Target, a DUF3768 domain-containing protein from Rhodobacterales (possibly a single domain of it): MTVNALSEPVKLTATMSPLQKNRTLNDHFRKTAKGGIVSISWGIHMLGRAEADTIMKKLGGAEGDSSCDAGSEHDSGEITVNSRRIYWEINYYNKAFDDMSLDSTNPDQTTRFMTLLLDSEL

Starting design, a 90-residue minibinder: MRIKRVPLSELDEERVLELLERGDVEGLARIAKVPVPENYRVSVRRLKSEESPEKPENILFAVSPNGSEIVFFIYEDEDGNEWLVVIIKE

Computed backbone of the complex, before any changes:
């Protein structure tokens, strides 16, 4: 259990650009799996719970960090785990989940939805 | 991309949960009154909430060879209302 991650809310400041705010929120979500929904593909699911957990751990660690393009809002990337290429992306929906979020930089208005796929499933 | 949500209170919740557990895309699509892509493959994940570990969150993901997708899951909003949510990508 990652109690420290739950007790350490994301800090956004007034000086951050919208890109910096989204990046901070996306990084936090990718690392904690909190504040949003995570969906994995059939191929990842069929690998079993232990392998899926390993993929999520690597995604939240240094491999996930390195998969993000410099200068991007870190909303997508690709990692390799046990010789499997895993594509990931984050999409922004509103809290009612009836449309896209009108302001992804505002976590009070946004539900993040992360999807993981094997490259063979692209 | 289109998103549809149906109040779970208007549905047979036990039935919806059973369909999610079984990966029954056609059953869920019928309940939500949405079309099903042809020749789809099913993807399923169980997500466990740290706050409710005995109440798994199932996400059912159907993808066709032409790239069409449909996703089903149960979502609880900030007021505690539960919805069957459908995300449709074409």
């Amino acid at each position: 259990m990652t109690v420290n991650a739950l007790s350490e809310p994301v800090k956004l400041t007034a000086t951050m650009s919208p890109l910096q705010k989204n990046r901070t929120l996306n990084d936090h979500f990718r690392k904690t799996a909190k504040g949003g929904i995570v969906s994995i593909s059939w191929g990842i699911h069929m690998l079993g719970r232990a392998e899926a957990d390993t993929i999520m751990k690597k995604l939240g660690g240094a491999e996930g960090d390195s998969s993000c393009d410099a200068g991007s809002e870190h909303d997508s990337g690709e990692i390799t785990v046990n010789s499997r290429r895993i594509y990931w992306e984050i999409n922004y929906y509103n809290k009612a989940f009836d449309d896209m979020s009108l302001d992804s930089t505002n976590p009070d208005q946004t539900t993040r939805f992360m999807t993981l796929l094997l490259d063979s499933e692209l | 991309m289109r998103i549809k949500r149906v109040p779970l209170s208007e549905l047979d919740e036990e039935r919806v949960l059973e369909l999610l557990e079984r990966g029954d895309v056609e059953g869920l699509a019928r309940i939500a009154k949405v079309p099903v892509p042809e020749n789809y493959r099913v993807s399923v994940r169980r997500l466990k909430s740290e706050e409710s570990p005995e109440k798994p969150e199932n996400i059912l993901f159907a993808v066709s060879p032409n790239g069409s997708e449909i996703v089903f899951f149960i979502y609880e909003d900030e007021d505690g209302n539960e919805w069957l949510v459908v995300i449709i990508k074409e």

The site spans target strands bearing Ile37, Ile40, Tyr93, Thr111 and Phe113, the helical residue Trp42, and a loop from Lys95 to Met100. The binder meets it mainly with strand side chains. Every structure and outcome here is computed, not measured, so all statements about binding are predictions.

Each design is built on the baseline, the best so far, and compared with it. Substitutions are always in the binder.

## Design 1: Ile3Leu

Ile3, in the first strand, rests against target Tyr93, Phe97, Asp98 and Asp99. With leucine the design scores level with the baseline, which stays. Leucine reaches the same four residues, suggesting that either branching pattern fits.

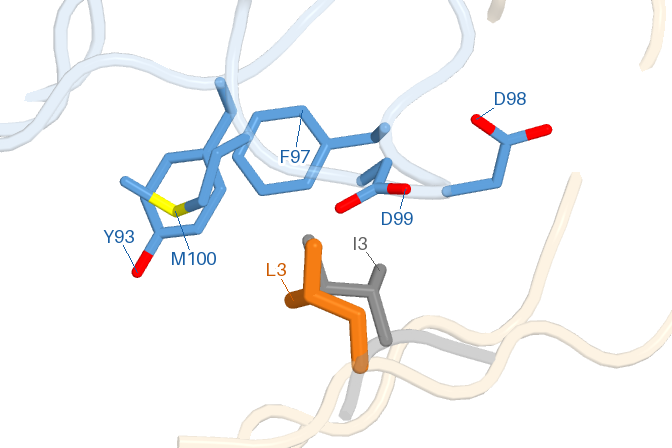
Ile3Leu near Tyr93, Phe97, Asp98 and Asp99, with the old side chain gray, the new one orange and target residues blue. Dashes in these pictures mark polar contacts in a single prediction; the discussion ignores those that don't recur across predictions.

## Design 2: Tyr75Ala

Tyr75, in the fourth strand, contacts target Ile37 and Phe97 and hydrogen-bonds to Thr111 and the Lys95 backbone. The alanine version scores below the baseline and is dropped. It has no reliable predicted placement, probably because a methyl group replaces neither the ring nor its hydroxyl.

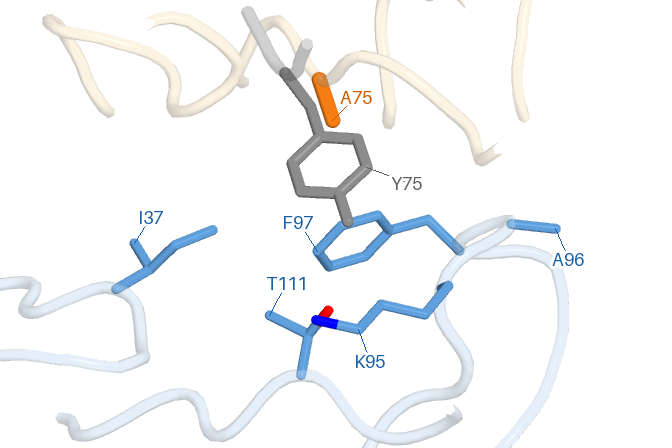
Tyr75Ala with target Ile37, Lys95, Phe97 and Thr111.

## Design 3: Val42Leu

Val42, in the second strand, makes no consistent target contact. The substitution leaves the ranking essentially unchanged and is not kept. Leucine also stays off the target, and a new contact between binder Lys48 and target Val38 brings no evident gain.

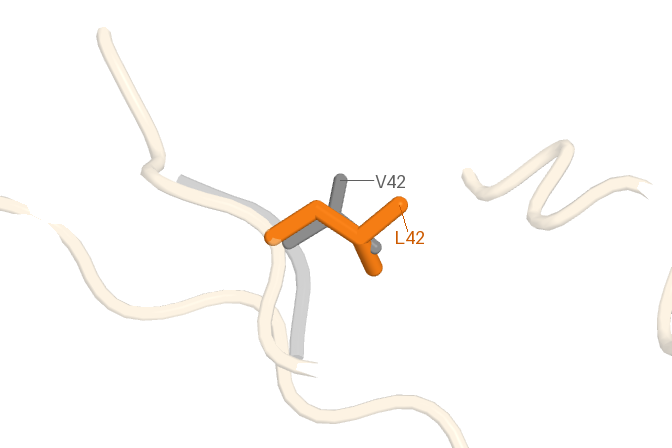
Val42Leu, with the old binder overlaid on the new pose and no target residue close enough to draw.

## Design 4: Ile3Met and Ile87Val

Ile3 touches target Tyr93 and loop residues 97 to 99, while Ile87, in the fifth strand, also touches Tyr93. This pair scores far below the baseline and is discarded. The binding pose becomes uncertain. A flexible methionine and a shorter valine may loosen the packing around Tyr93, but their effects cannot be separated.

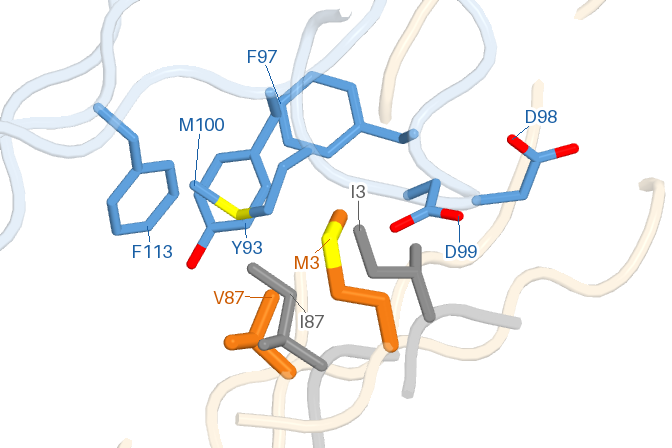
Ile3Met and Ile87Val near target Tyr93, Phe97 and Phe113.

## Design 5: Tyr75His and Val85Arg

Tyr75 and the fifth-strand Val85 both lie against target Phe97. Scoring far below the baseline, the design is set aside. No convincing complex emerges. Histidine has less reach than tyrosine and arginine brings charge to a hydrophobic contact, so either could be responsible.

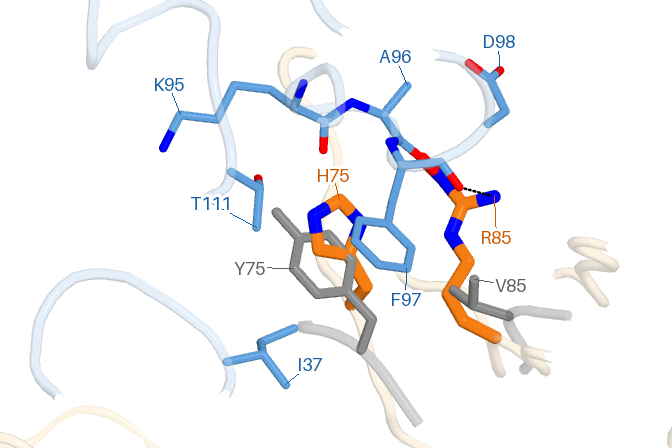
Tyr75His and Val85Arg near target Ile37, Phe97 and Thr111.

## Design 6: Tyr75Asp

Aspartate replaces the ring that lies between target Ile37 and Phe97. The result scores below the baseline and is not retained. Its placement is unresolved, plausibly because a short carboxylate suits neither these nonpolar neighbors nor the distance to tyrosine's hydrogen-bond partners.

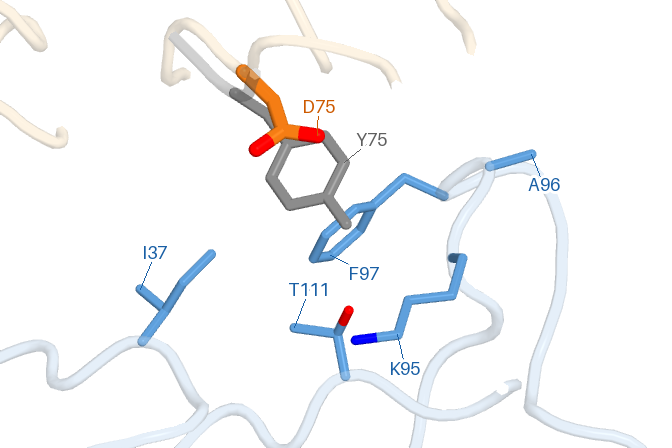
Tyr75Asp with target Ile37, Lys95, Phe97 and Thr111.

## Design 7: Leu47Ile and Lys48Leu

Leu47, in the second strand, only grazes target Ile37 and Val38, and Lys48, in the following loop, has no persistent contact. The design scores far above the baseline and replaces it.

Ile47 now sits against Ile37. Leu48 contacts target Val38, Ile40 and Met56 and forms a backbone hydrogen bond with Val38, while binder Arg45 gains target Thr115. The pair probably buries more hydrophobic surface and extends strand pairing between the proteins, though neither substitution can be credited alone.

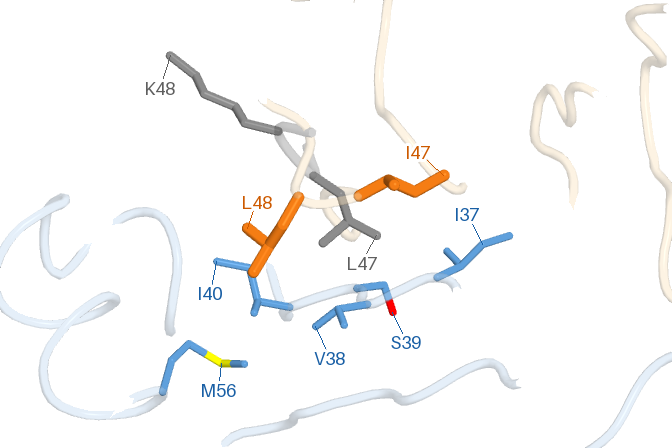
Leu47Ile and Lys48Leu near target Ile37, Val38, Ile40 and Met56, with the old binder overlaid on the new pose.

## Design 8: Glu78Lys

Glu78, in a loop, lies against target Lys95. Reversing its charge gives a design that scores far below the baseline and is rejected. Lys78 holds no contact, and binder Tyr75 stops packing against Lys95. Repulsion between the two lysines is a likely cause.

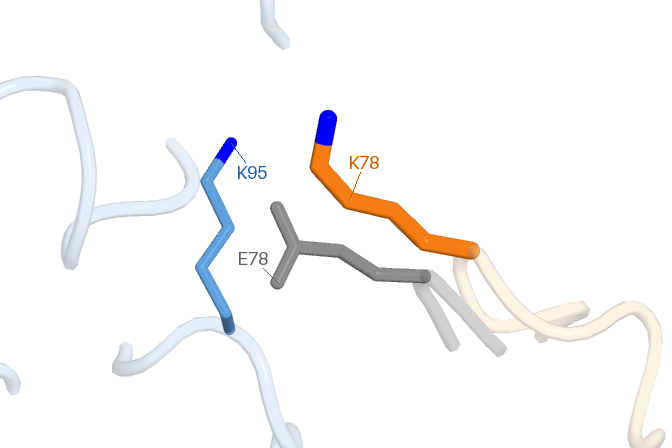
Glu78Lys beside target Lys95.

## Design 9: Arg5Ala and Leu48Phe

Arg5, in the first strand, touches target Ala96 and Asp98 and hydrogen-bonds to the Ala96 backbone. Leu48 meets target Val38, Ile40 and Met56. The combination scores far below the baseline and goes no further. Its pose cannot be trusted. Alanine cannot make arginine's side-chain hydrogen bond, and phenylalanine may crowd leucine's niche.

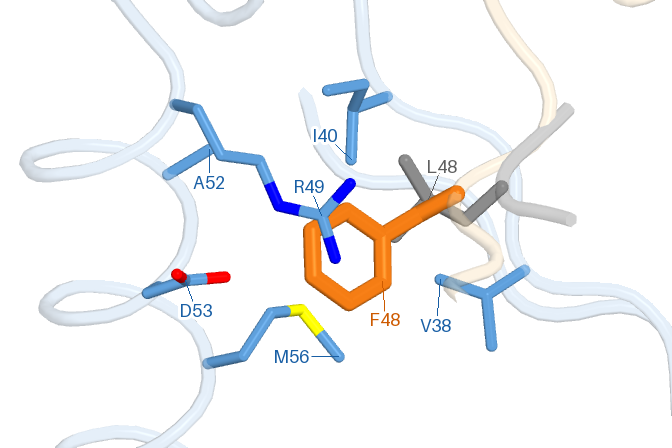
Leu48Phe near target Val38, Ile40 and Met56.

## Design 10: Phe61Arg

Phe61, in the third strand, has no regular contact with the target. With arginine the design scores above the baseline and takes its place. Arg61 does not engage the target either, so the contacts leave this gain unexplained.

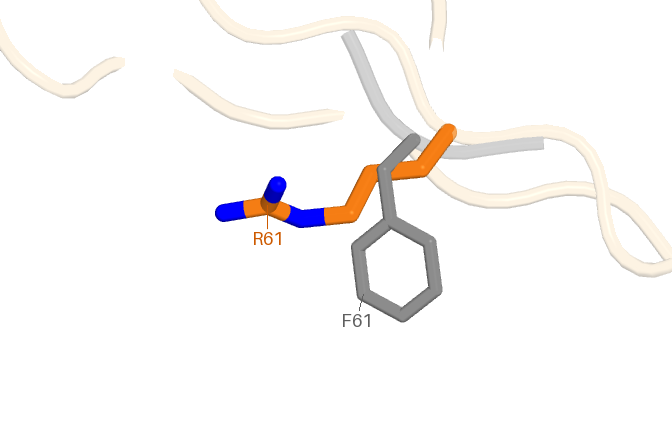
Phe61Arg, with no target residue close enough to draw.

## Design 11: Ile47Val and Ile87Phe

Ile47 contacts target Ile37, and Ile87 contacts target Tyr93. Together the substitutions score far below the baseline, and neither is kept. The prediction settles on no clear arrangement. Shrinking one side chain may leave a gap, or enlarging the other may cause a clash.

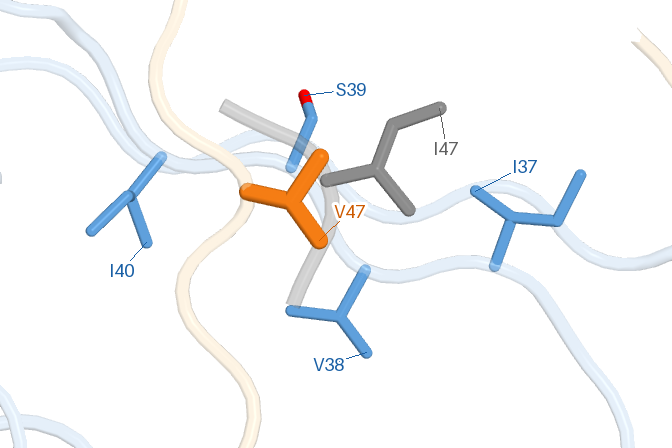
Ile47Val near target Ile37, Val38 and Ile40, with the variant overlaid on the earlier pose.

## Design 12: Tyr75Phe

This substitution removes only the hydroxyl from Tyr75, which touches target Ile37, Lys95 and Phe97 and hydrogen-bonds to Thr111 and the Lys95 backbone. The design scores below the baseline, so tyrosine stays.

Phe75 keeps Ile37 and Phe97 but loses the Lys95 contact and both hydrogen bonds. Taken with alanine and aspartate, this suggests that the ring helps seat the binder and the hydroxyl adds predicted binding strength.

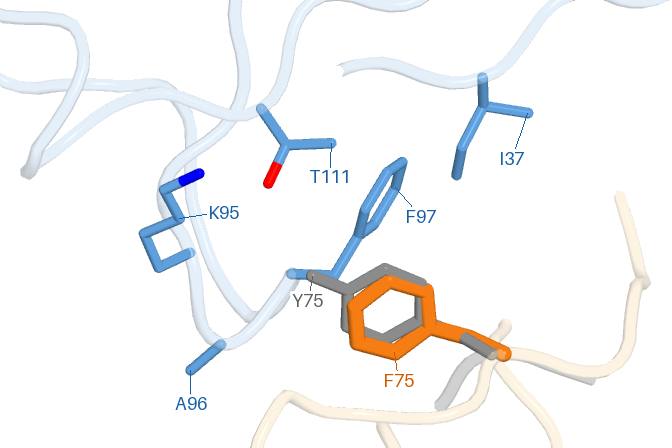
Tyr75Phe with target Ile37, Lys95, Phe97 and Thr111.

## Design 13: Arg5Tyr and Tyr75Gln

Arg5 and Tyr75 hydrogen-bond to the target backbone at Ala96 and Lys95, respectively. Replacing both scores far below the baseline, which stands. No dependable pose is found. The new side chains can also form hydrogen bonds, but their shapes may not suit this loop, and the loss cannot be assigned to one.

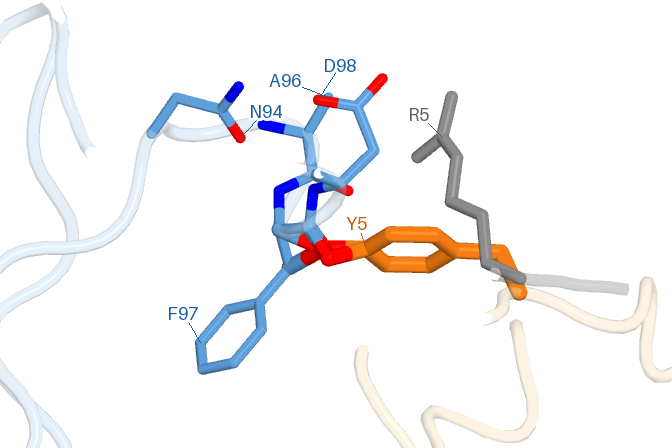
Arg5Tyr near target Ala96, Phe97 and Asp98.

## Design 14: Glu38Lys

Glu38 is a loop residue without a lasting target contact. The lysine version scores about even with the baseline and is not adopted. It too stays clear of the target, which probably explains why this charge reversal matters less than the one at position 78.

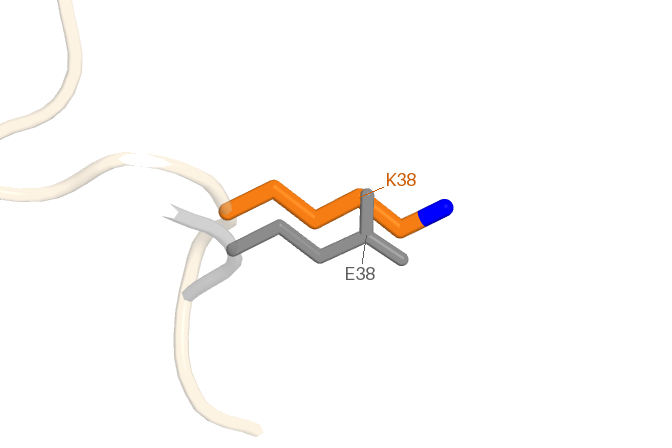
Glu38Lys, with no target residue near enough to show.

## Design 15: Arg45His and Glu50Trp

Arg45, in the second strand, lies across target Ile40, Ser41 and Thr115, and the loop residue Glu50 brushes target Lys34. The pair scores below the baseline and is left behind.

His45 trades Thr115 for Leu117, and Trp50 finds no stable partner. Binder Arg41 gains a hydrogen bond to the target's Glu121 backbone, but binder Ile3 loses Phe97. This shift in packing, or the loss of an acid near Lys34, may account for the decline.

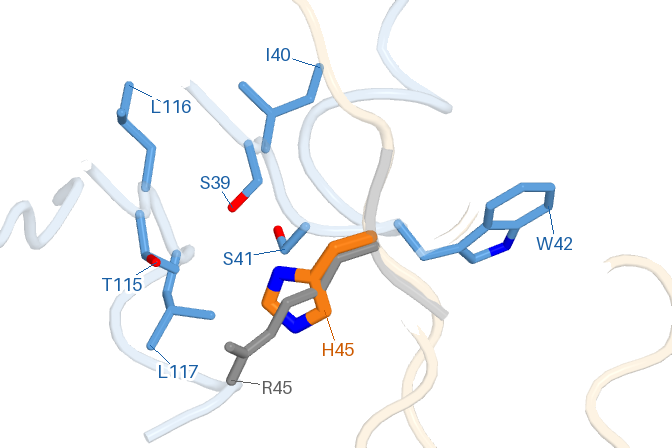
Arg45His near target Ile40, Ser41, Thr115 and Leu117.

## Design 16: Asp77Asn

Asp77, in the fourth strand, makes only glancing contact with target Lys95. The neutral amide scores far below the baseline and is discarded. Asn77 has no steady contact, and binder Glu78 loses Lys95 too. As in design 8, negative charge near this lysine appears important, even where direct contact is marginal.

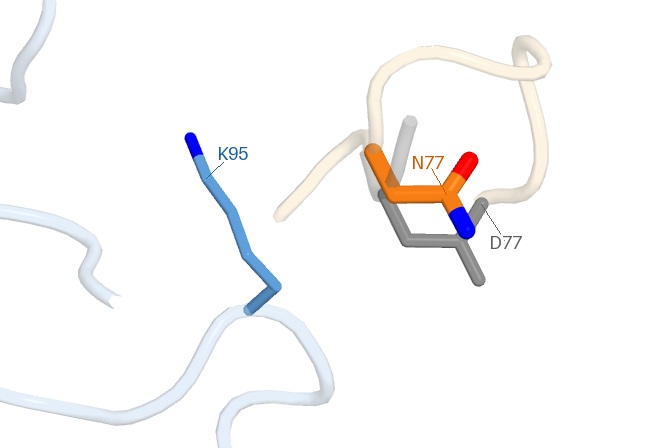
Asp77Asn beside target Lys95.

## Design 17: Arg45Phe and Ser49Asn

Arg45 contacts target Ile40, Ser41 and Thr115, while the loop residue Ser49 has no consistent partner. This design scores above the baseline, and both substitutions are kept.

Phe45 meets the same three residues, and Asn49 remains off the target. A large nonpolar ring may cover this uncharged surface better than arginine or histidine, but no design isolates its contribution.

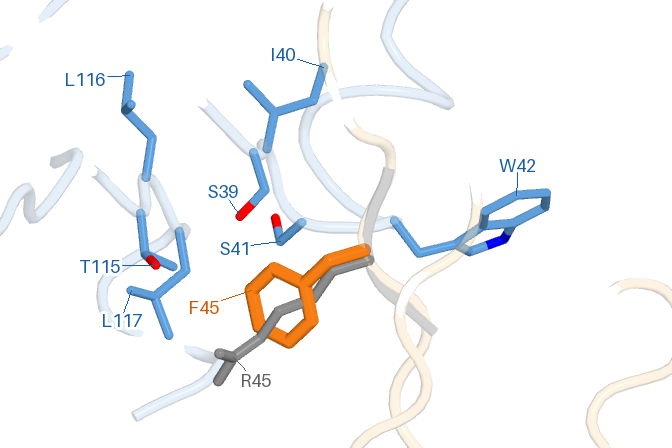
Arg45Phe near target Ile40, Ser41 and Thr115.

## The resulting binder

Design 17 is the best overall, scoring far above the start with a confidently predicted interface. It carries Arg45Phe, Leu47Ile, Lys48Leu, Ser49Asn and Phe61Arg.

Final sequence: MRIKRVPLSELDEERVLELLERGDVEGLARIAKVPVPENYRVSVFRILNEESPEKPENILRAVSPNGSEIVFFIYEDEDGNEWLVVIIKE

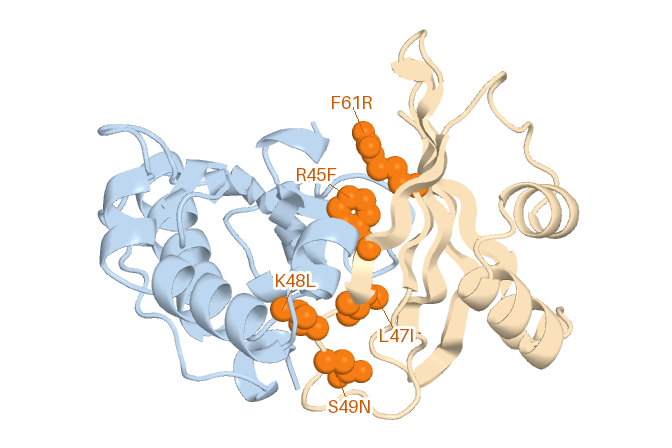
The final complex, with the target pale blue, the binder pale orange and side chains that differ from the start as orange spheres.

Along the target's strand edge, the predictions favor backbone pairing reinforced by hydrophobic side chains. Binder Val44, Arg46 and Leu48 form backbone hydrogen bonds with target Trp42, Ile40 and Val38, respectively. Phe45 covers Ile40 and Thr115, Ile47 meets Ile37, and Leu48 reaches Met56. Nearby, binder Glu50 forms a salt bridge with target Lys34.

Around target Tyr93, Phe97 and Phe113, the favored surface is nonpolar: isoleucine or leucine at binder position 3, with Ile59, Phe73, Val85 and Ile87. At the target's Lys95 loop, the predictions favor binder Tyr75 with both ring and hydroxyl, acids at 77 and 78, and probably Arg5 against Ala96.

They argue against replacing Tyr75 or removing negative charge near Lys95. Resizing the side chains at binder positions 47, 48, 85 and 87 also looks risky, although that evidence comes only from paired substitutions.